The target is a bacterial protein containing an HPt (histidine phosphotransfer) domain, and the sequence shown may cover only that domain. Its binding site is mostly helical, with a few loop residues, and the binder is a 123-residue nanobody.

Target sequence: MSELLKQKLKENGADVEGTLHRFMNNDALFLKFILKFKDDQNYAILKKHLDEKNYEEAFKAAHTLKGVSANLGLNPIFDRASAVTELLRGKDASEVDAAKVEEEKNALEAAYKLFIQIIEENA

Starting nanobody: ELQLVESGGGLVQAGGSLTVSCAASGFSVSIKATGWSRQAPGKERELVAMIIEGGTTAYADTVEGRFTISRDNAKNTLYLQMNSLKPEDTAMYYCVAAVLIPRGSHNDVRIYWGQGTQVTVSG

Co-folded model of the target and the binder:
């Protein structure tokens, strides 16, 4: 089971080997952190605030999601969360490029849903 | 070089509680995960708790529900609160950290270990 999950994560762009190295090559703890990602609320919080155009709170959620995904080696999520973070960093609502934010929100959603599906189907 | 120094070990009765701590010092590095490992006499080292960037924690099954890892970033100090201690928890407890080391166009991860603090659970 865990070998198949690791393979599916790798096939879809996750840095499984680098992440395992950070966890002292402890497969059991790596799996626990990966499974806990299903319960991470930062994507849901980010989506809510982006839909409401509450960009200050969206920035905080995006920045947190970026850090969590980096620690777990979920690079496609990290890349999209980082793009959202930079579109919002230090900007008033009038300065935010709403069209680009919508584009990156959709890309992030696709990456997020893919990895949630992989985790749910192969856990 | 990052240095990790544990303290707070000692003798405690079964059923008791103890907190060990780990002070981090050295040049500035990006710490991605920190945790506690333990080694009982004649046994392999066991990673018992980790906390990653963003605050997510995970525990080995042998200690879950009894041990709590936490971090004080202002003091660069990692803590392990150990409750409901059992004689089987007797071990040398090591602080461990995974840090990013810049390497050209990407980062490498290095693992640093402390020298350990002895926890002995009697009774």
């Amino acid at each position: 089971m865990s070998e198949l999950l690791k393979q599916k994560l790798k096939e879809n762009g996750a840095d499984v080997e680098g992440t395992l190295h950070r966890f002292m090559n402890n497969d059991a703890l790596f799996l626990k952190f990966i499974l806990k990602f299903k319960d991470d609320q930062n994507y849901a919080i980010l989506k809510k605030h982006l839909d409401e155009k509450n960009y200050e709170e969206a920035f905080k959620a995006a920045h947190t999601l970026k850090g969590v995904s980096a620690n777990l080696g979920l690079n496609p999520i990290f890349d999209r969360a980082s793009a959202v973070t930079e579109l919002l960093r230090g900007k008033d609502a009038s300065e935010v490029d709403a069209a680009k934010v919508e584009e990156e929100k959709n890309a992030l959603e696709a990456a997020y849903k893919l990895f949630i599906q992989i985790i749910e189907e192969n856990a | 070089e990052l240095q990790l120094v544990e303290s707070g070990g000692g003798l405690v009765q079964a059923g008791g509680s103890l907190t060990v701590s780990c002070a981090a010092s050295g040049f500035s590095v990006s710490i991605k995960a920190t945790g506690w490992s333990r080694q009982a006499p004649g046994k392999e080292r066991e990673l018992v708790a980790m906390i990653i960037e963003g605050g997510t924690t995970a525990y080995a099954d042998t200690v879950e529900g009894r041990f709590t890892i936490s971090r004080d970033n202002a003091k660069n100090t990692l803590y392990l609160q150990m409750n409901s201690l059992k004689p089987e928890d007797t071990a040398m407890y090591y602080c461990v950290a995974a840090v990013l080391i810049p390497r050209g166009s990407h980062n490498d991860v290095r693992i640093y270990w402390g020298q350990g603090t002895q926890v002995t659970v009697s009774g």

Residues are numbered sequentially along each chain, without an antibody numbering scheme, and all mutations are in the binder. Structures and binding effects alike are computed and have not been tested experimentally.

## Candidate 1

Problem: In CDR2, binder I52 rests against target F23, F33, N71 and L72, while E53 makes a backbone hydrogen bond to target N71. What does I52Y/E53N do?

Solution: Predicted affinity is far lower than for the starting design, which is kept. No reliable pose emerges. Tyrosine may be too bulky here, but the two mutations cannot be judged separately.

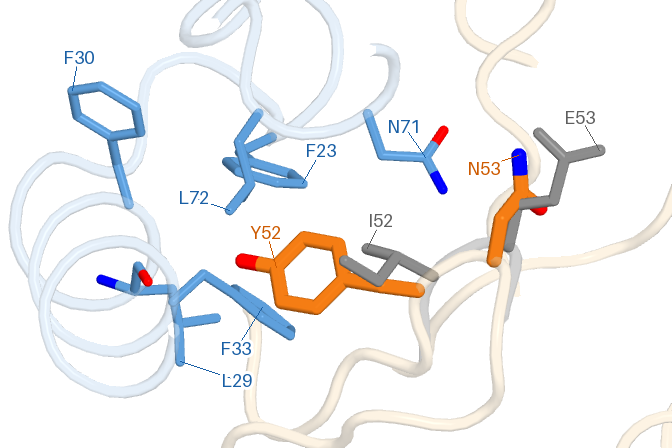
I52Y/E53N is laid onto the earlier pose near target F23, F33, N71 and L72, with old side chains gray, new ones orange and target residues blue. Only one of the repeated predictions is pictured each time, with dashes for its possible hydrogen bonds; a bond that most other predictions lack is treated as absent in the text.

## Candidate 2

Problem: Binder E53 meets target N71 through a backbone hydrogen bond. How does removing its charge with E53Q affect binding?

Solution: Predicted binding is about the same, so the starting design stays. Q53 lies against target G67 but lacks the hydrogen bond, and these changes may offset each other.

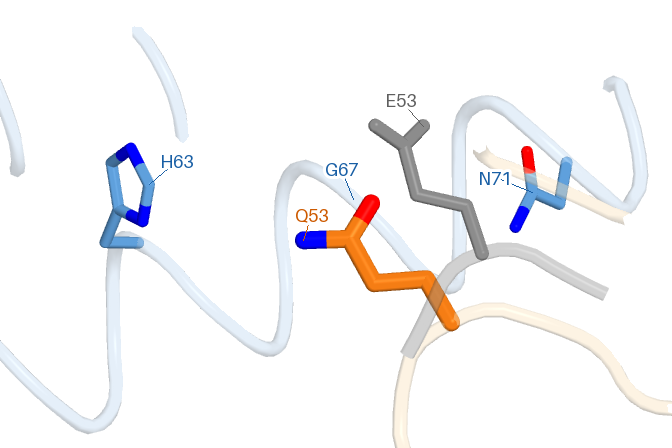
E53Q is shown with target H63, G67 and N71.

## Candidate 3

Problem: What if E53A shortens the same glutamate, bonded to target N71, to alanine?

Solution: Predicted affinity is much higher, and this becomes the best design so far. A53 keeps the backbone bond and nestles against target G67 and V68. Binder L47 also gains contact with target F23, and binder W113 with target M24. A compact nonpolar group probably suits this helix surface better than a long polar one.

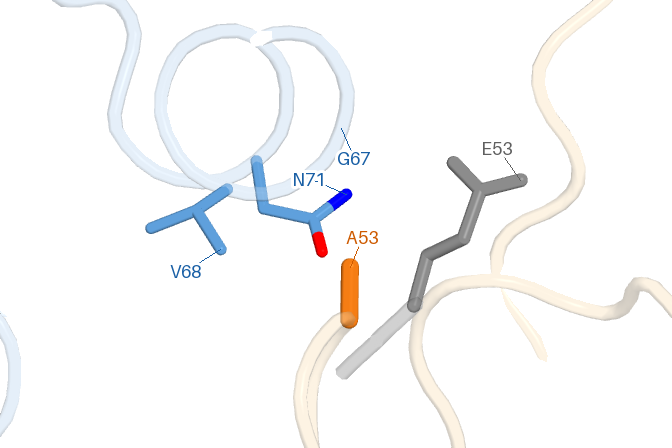
E53A is shown with target G67, V68 and N71.

## Candidate 4

Problem: Binder T56 in CDR2 touches target F33 and K36. How does T56D fare?

Solution: The calculation disfavors it, and it is dropped. D56 still touches target F33 but loses K36 and sits near target D40, where like charges probably repel.

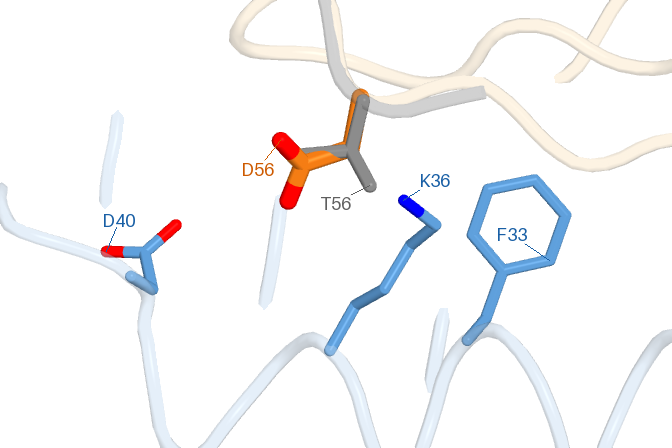
T56D appears beside target F33, K36 and D40.

## Candidate 5

Problem: Binder G54 in CDR2 grazes target T64 and V68, while N107 in CDR3 has no consistent partner. What follows from G54T/N107Y?

Solution: Predicted binding is far weaker, so neither is kept. T54 presses on target V68, and Y107 finds no steady contact. Binder L47, I52 and A53 lose target F23, L72 and G67, respectively, suggesting that a side chain at position 54 displaces CDR2.

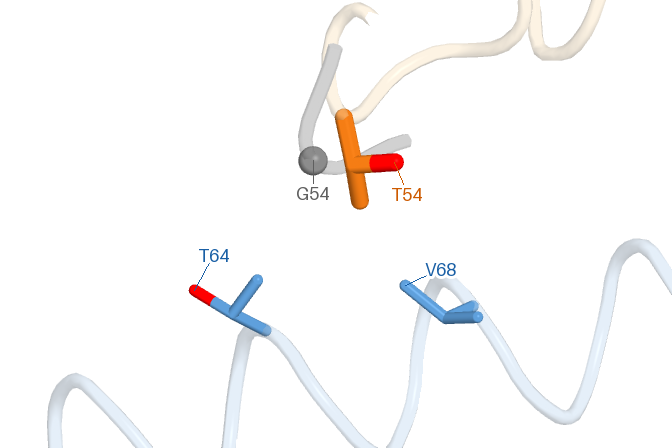
G54T appears beside target T64 and V68.

## Candidate 6

Problem: Binder A33 in CDR1 brushes target N71, and binder I52 sits among target F23, F33, N71 and L72. What is the effect of A33H/I52F?

Solution: The pair is predicted to be severely damaging and is discarded. The model gives no dependable pose. As in candidate 1, an aromatic ring at position 52 may crowd the site, though neither candidate isolates it.

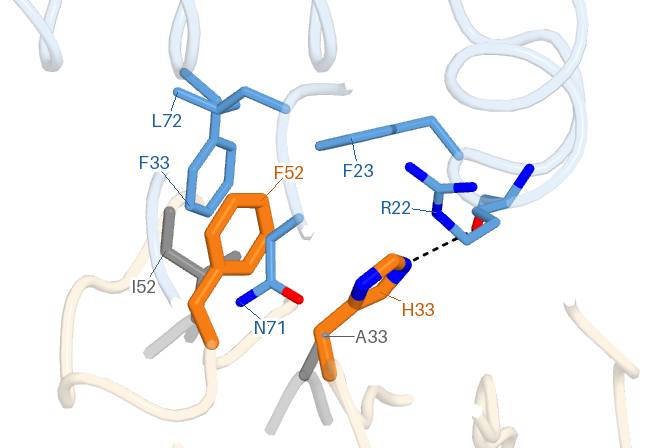
A33H/I52F is drawn with target R22, F23, F33, N71 and L72.

## Candidate 7

Problem: Binder G54 lightly touches target T64 and V68, and I111 in CDR3 leans on target M24. How does G54H/I111Y compare?

Solution: It is strongly disfavored by the calculation and set aside. H54 contacts target V68, while Y111 keeps M24 and hydrogen-bonds to the backbone of target H21. However, binder I52 loses target L72, and A53 loses target G67 and V68. Crowding at position 54 is again a plausible cause.

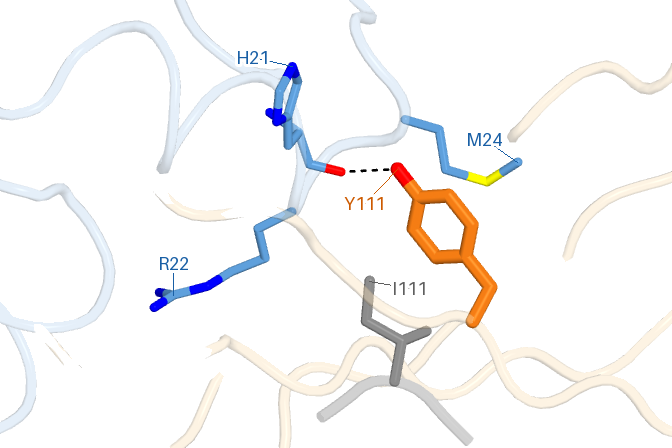
I111Y is drawn with target H21, R22 and M24.

## Candidate 8

Problem: The binder's K32, in CDR1, skims target H63 and N71, while its T56 touches target F33 and K36. What does K32T/T56Q change?

Solution: Predicted affinity hardly moves, and the pair is not adopted. T32 only brushes target N71, and Q56 preserves both of threonine's contacts, which probably explains the tolerance.

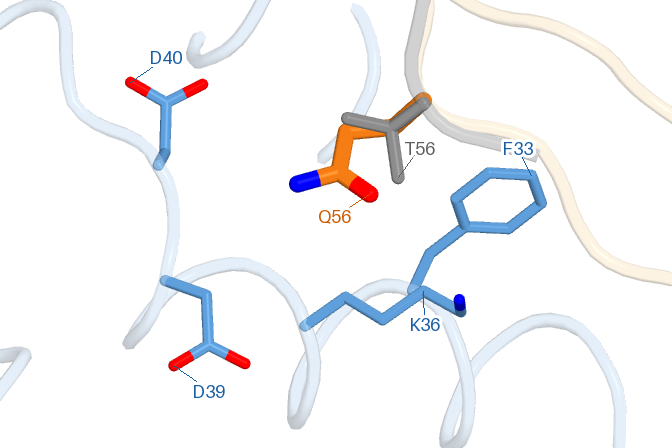
T56Q is shown near target F33, K36, D39 and D40.

## Candidate 9

Problem: Binder T57 in CDR2 makes only glancing contact with target F33 and K36. What happens with T57S?

Solution: It is predicted to be tolerated, without benefit, so threonine stays. Serine makes the same marginal contacts, suggesting that the lost methyl group contributes little.

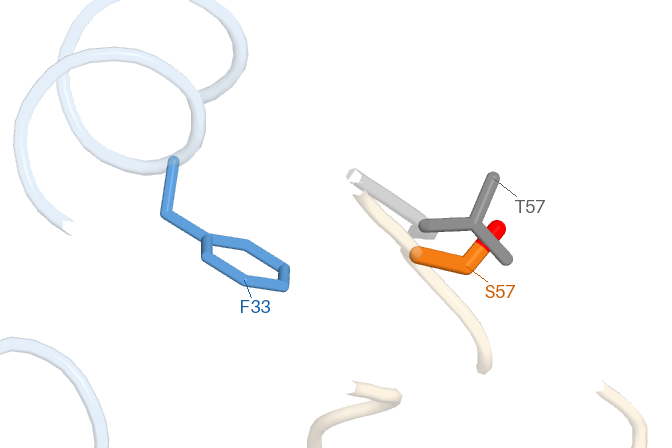
T57S is shown near target F33.

## Candidate 10

Problem: Binder G54 just reaches target T64 and V68. What does G54T do alone?

Solution: Predicted affinity is far lower, and glycine is retained. T54 meets target V68, while the contacts with target F23, L72 and G67 that vanish in candidate 5 vanish again. G54T therefore suffices for the loss, probably because this close approach needs glycine's small size or backbone flexibility.

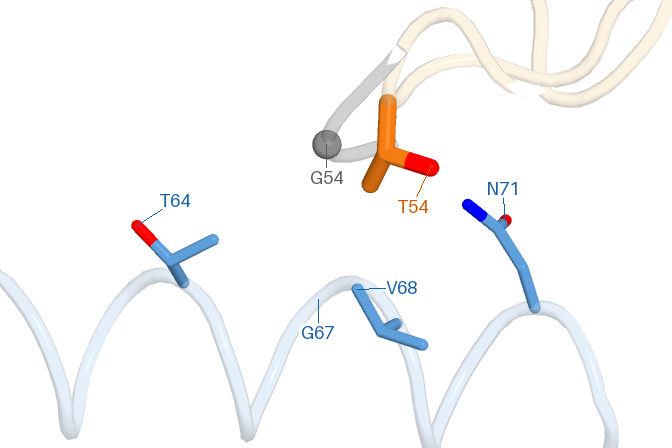
G54T appears with target T64, G67, V68 and N71.

## Candidate 11

Problem: Binder A53 touches target G67 and V68 and bonds to N71, while V109 in CDR3 rests on target R22. How does A53I/V109D fare?

Solution: Predicted binding is essentially unchanged, and the pair is not carried forward. I53 keeps the backbone bond and lies against target G67 and N71, whereas D109 has no stable partner. Binder P102 gains target F78, and binder R103 touches target N75 and forms a salt bridge with target D79. Gains and losses may cancel.

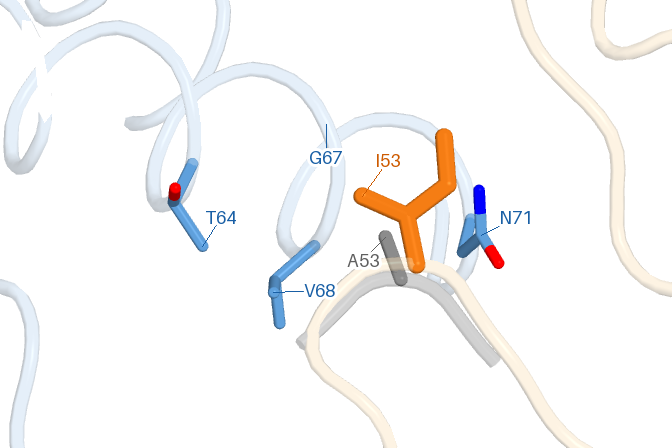
A53I appears with target T64, G67, V68 and N71.

## Candidate 12

Problem: Binder M50 in CDR2 contacts target F23, L29 and F33, and A53 engages target G67, V68 and N71. What comes of M50L/A53V?

Solution: Predicted binding is weaker, so both are dropped. L50 loses target L29, and V53 retains only the backbone bond. Binder L47 and I52 also lose target F23 and L72, respectively. The branched replacements may fit less well together, but their separate effects are unknown.

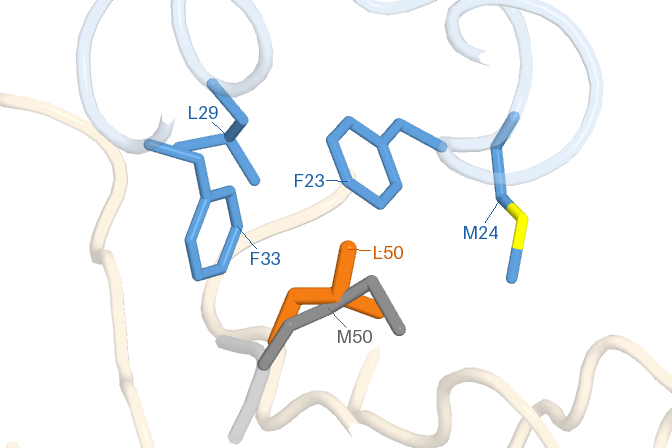
M50L is drawn beside target F23, M24, L29 and F33.

## Candidate 13

Problem: Neither binder S28 in CDR1 nor L100 in CDR3 touches the target consistently. What does S28P/L100P do?

Solution: The pair is predicted to be advantageous and joins E53A in the best design so far. Neither proline makes steady contact. Elsewhere, target R22 gains packing from binder A33 and a backbone hydrogen bond with binder H106, while binder L47 trades target F23 for N26. Proline restricts the backbone, so either mutation or both may help shape the loops.

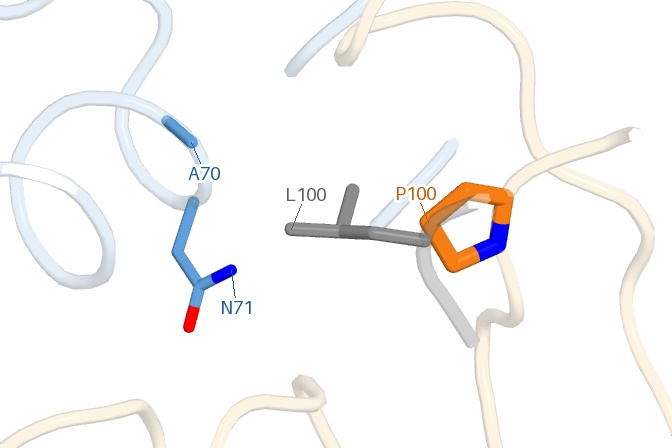
L100P is drawn with target A70 and N71.

## Candidate 14

Problem: Binder A58 in CDR2 lies against target K32 and F33. How does A58W compare?

Solution: The calculation strongly disfavors it, and alanine stays. W58 adds target L29, and new contacts form elsewhere, including backbone bonds to target K36 and N71. Yet binder L47 loses target N26 and L29, and binder Y59 loses its backbone bond to target K32. The large ring probably forces a poorer overall fit.

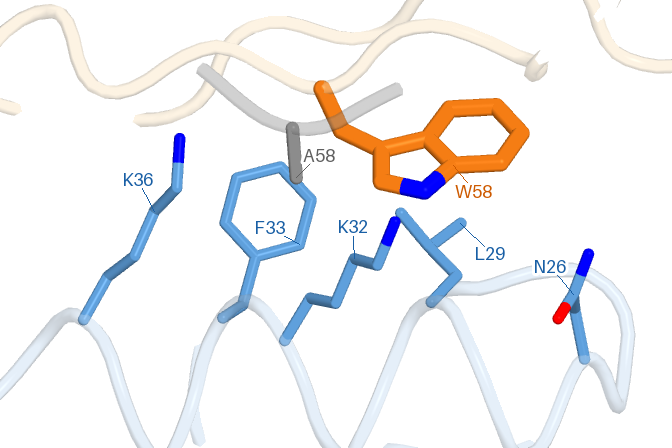
A58W is shown among target N26, L29, K32, F33 and K36.

## Candidate 15

Problem: Binder T56 rests on target F33 and K36. What if T56L makes this position hydrophobic?

Solution: Predicted affinity stays level, and the mutation is not kept. L56 holds target F33 but not K36, while binder A58 and I111 lose target K32 and H21, respectively. Since losing K36 is tolerated here, charge is the likelier explanation for the T56D result.

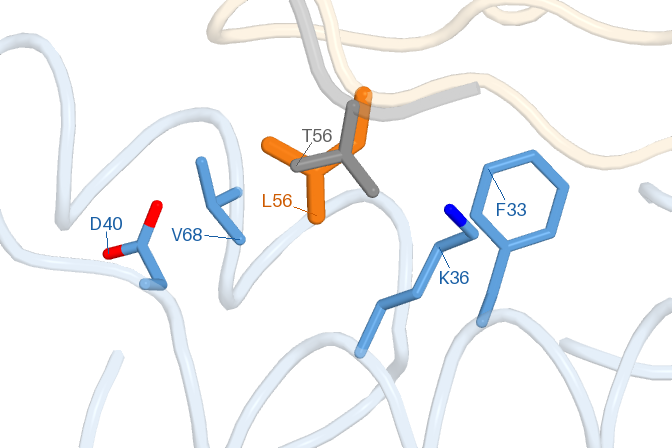
T56L is shown among target F33, K36, D40 and V68.

## Candidate 16

Problem: Binder Y59 in CDR2 forms a backbone hydrogen bond to target K32. What is the effect of Y59F?

Solution: The calculation shows no clear preference, so tyrosine remains. F59 keeps the bond, which does not need the side-chain hydroxyl.

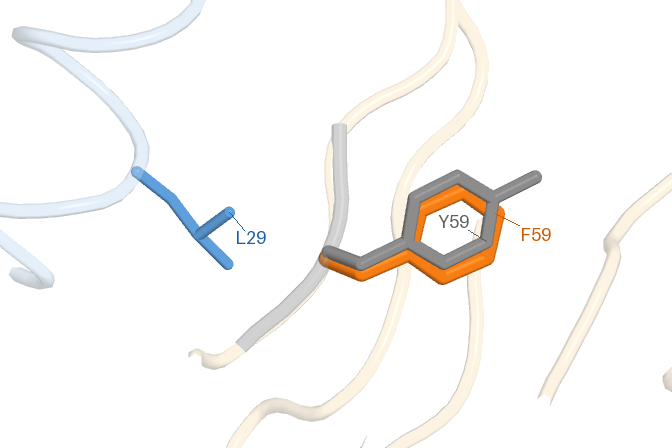
Y59F appears near target L29.

## Candidate 17

Problem: Binder A33 now touches target R22. What happens when A33M lengthens it?

Solution: The mutation is predicted to be neutral and is left out. M33 reaches target F23 and N71 as well as R22. The backbone bond to R22 passes from binder H106 to N107, which loses its hydrogen bond to target D15. This rearrangement may offset the extra packing.

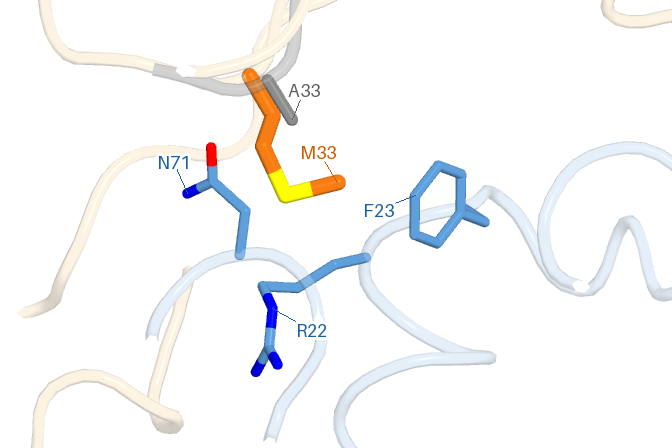
A33M appears near target R22, F23 and N71.

## Candidate 18

Problem: In CDR3, binder N107 now lies against target D15 and hydrogen-bonds to it and to target N75, while binder R110 has no lasting contact. How does N107S/R110K fare?

Solution: Predicted binding is comparable, leaving the best design so far unchanged. S107 still bonds to target D15, and K110 finds no steady partner, suggesting that the bond to N75 is dispensable.

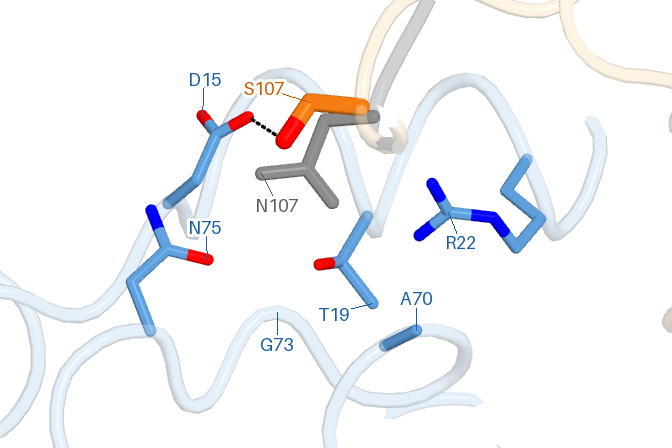
N107S is drawn with target D15, R22 and N75.

## What the predictions favor

The best design overall is candidate 13, carrying S28P/E53A/L100P, with much higher predicted affinity than the start.

Final nanobody: ELQLVESGGGLVQAGGSLTVSCAASGFPVSIKATGWSRQAPGKERELVAMIIAGGTTAYADTVEGRFTISRDNAKNTLYLQMNSLKPEDTAMYYCVAAVPIPRGSHNDVRIYWGQGTQVTVSG

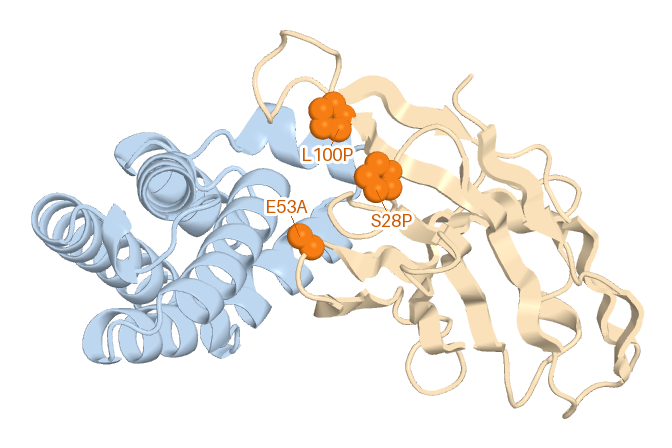
The whole final complex shows the target in pale blue and the binder in pale orange, with the S28P/E53A/L100P side chains as orange spheres.

The predictions favor a hydrophobic center, with binder M50 and I52 against target F23 and F33, and binder L47, V96, I111 and W113 around target M24. Polar contacts flank it: binder D61 and E64 form salt bridges with target K32, and CDR3 hydrogen-bonds to target D15, R22 and N75.

In the binder's CDR2, the calculation favors alanine at 53 with its backbone bond intact, glycine at 54 and a small residue at 58. Position 56 accepts varied uncharged side chains, and conservative changes at 57 and 59 matter little. Prolines at 28 and 100 are favored as a pair, possibly through loop shape.

The predictions argue against negative charge at binder position 56, added bulk at 54 or 58 and, less certainly, aromatic rings at 52. Extra contacts alone do not ensure stronger predicted binding, especially when they disturb the close fit of CDR2.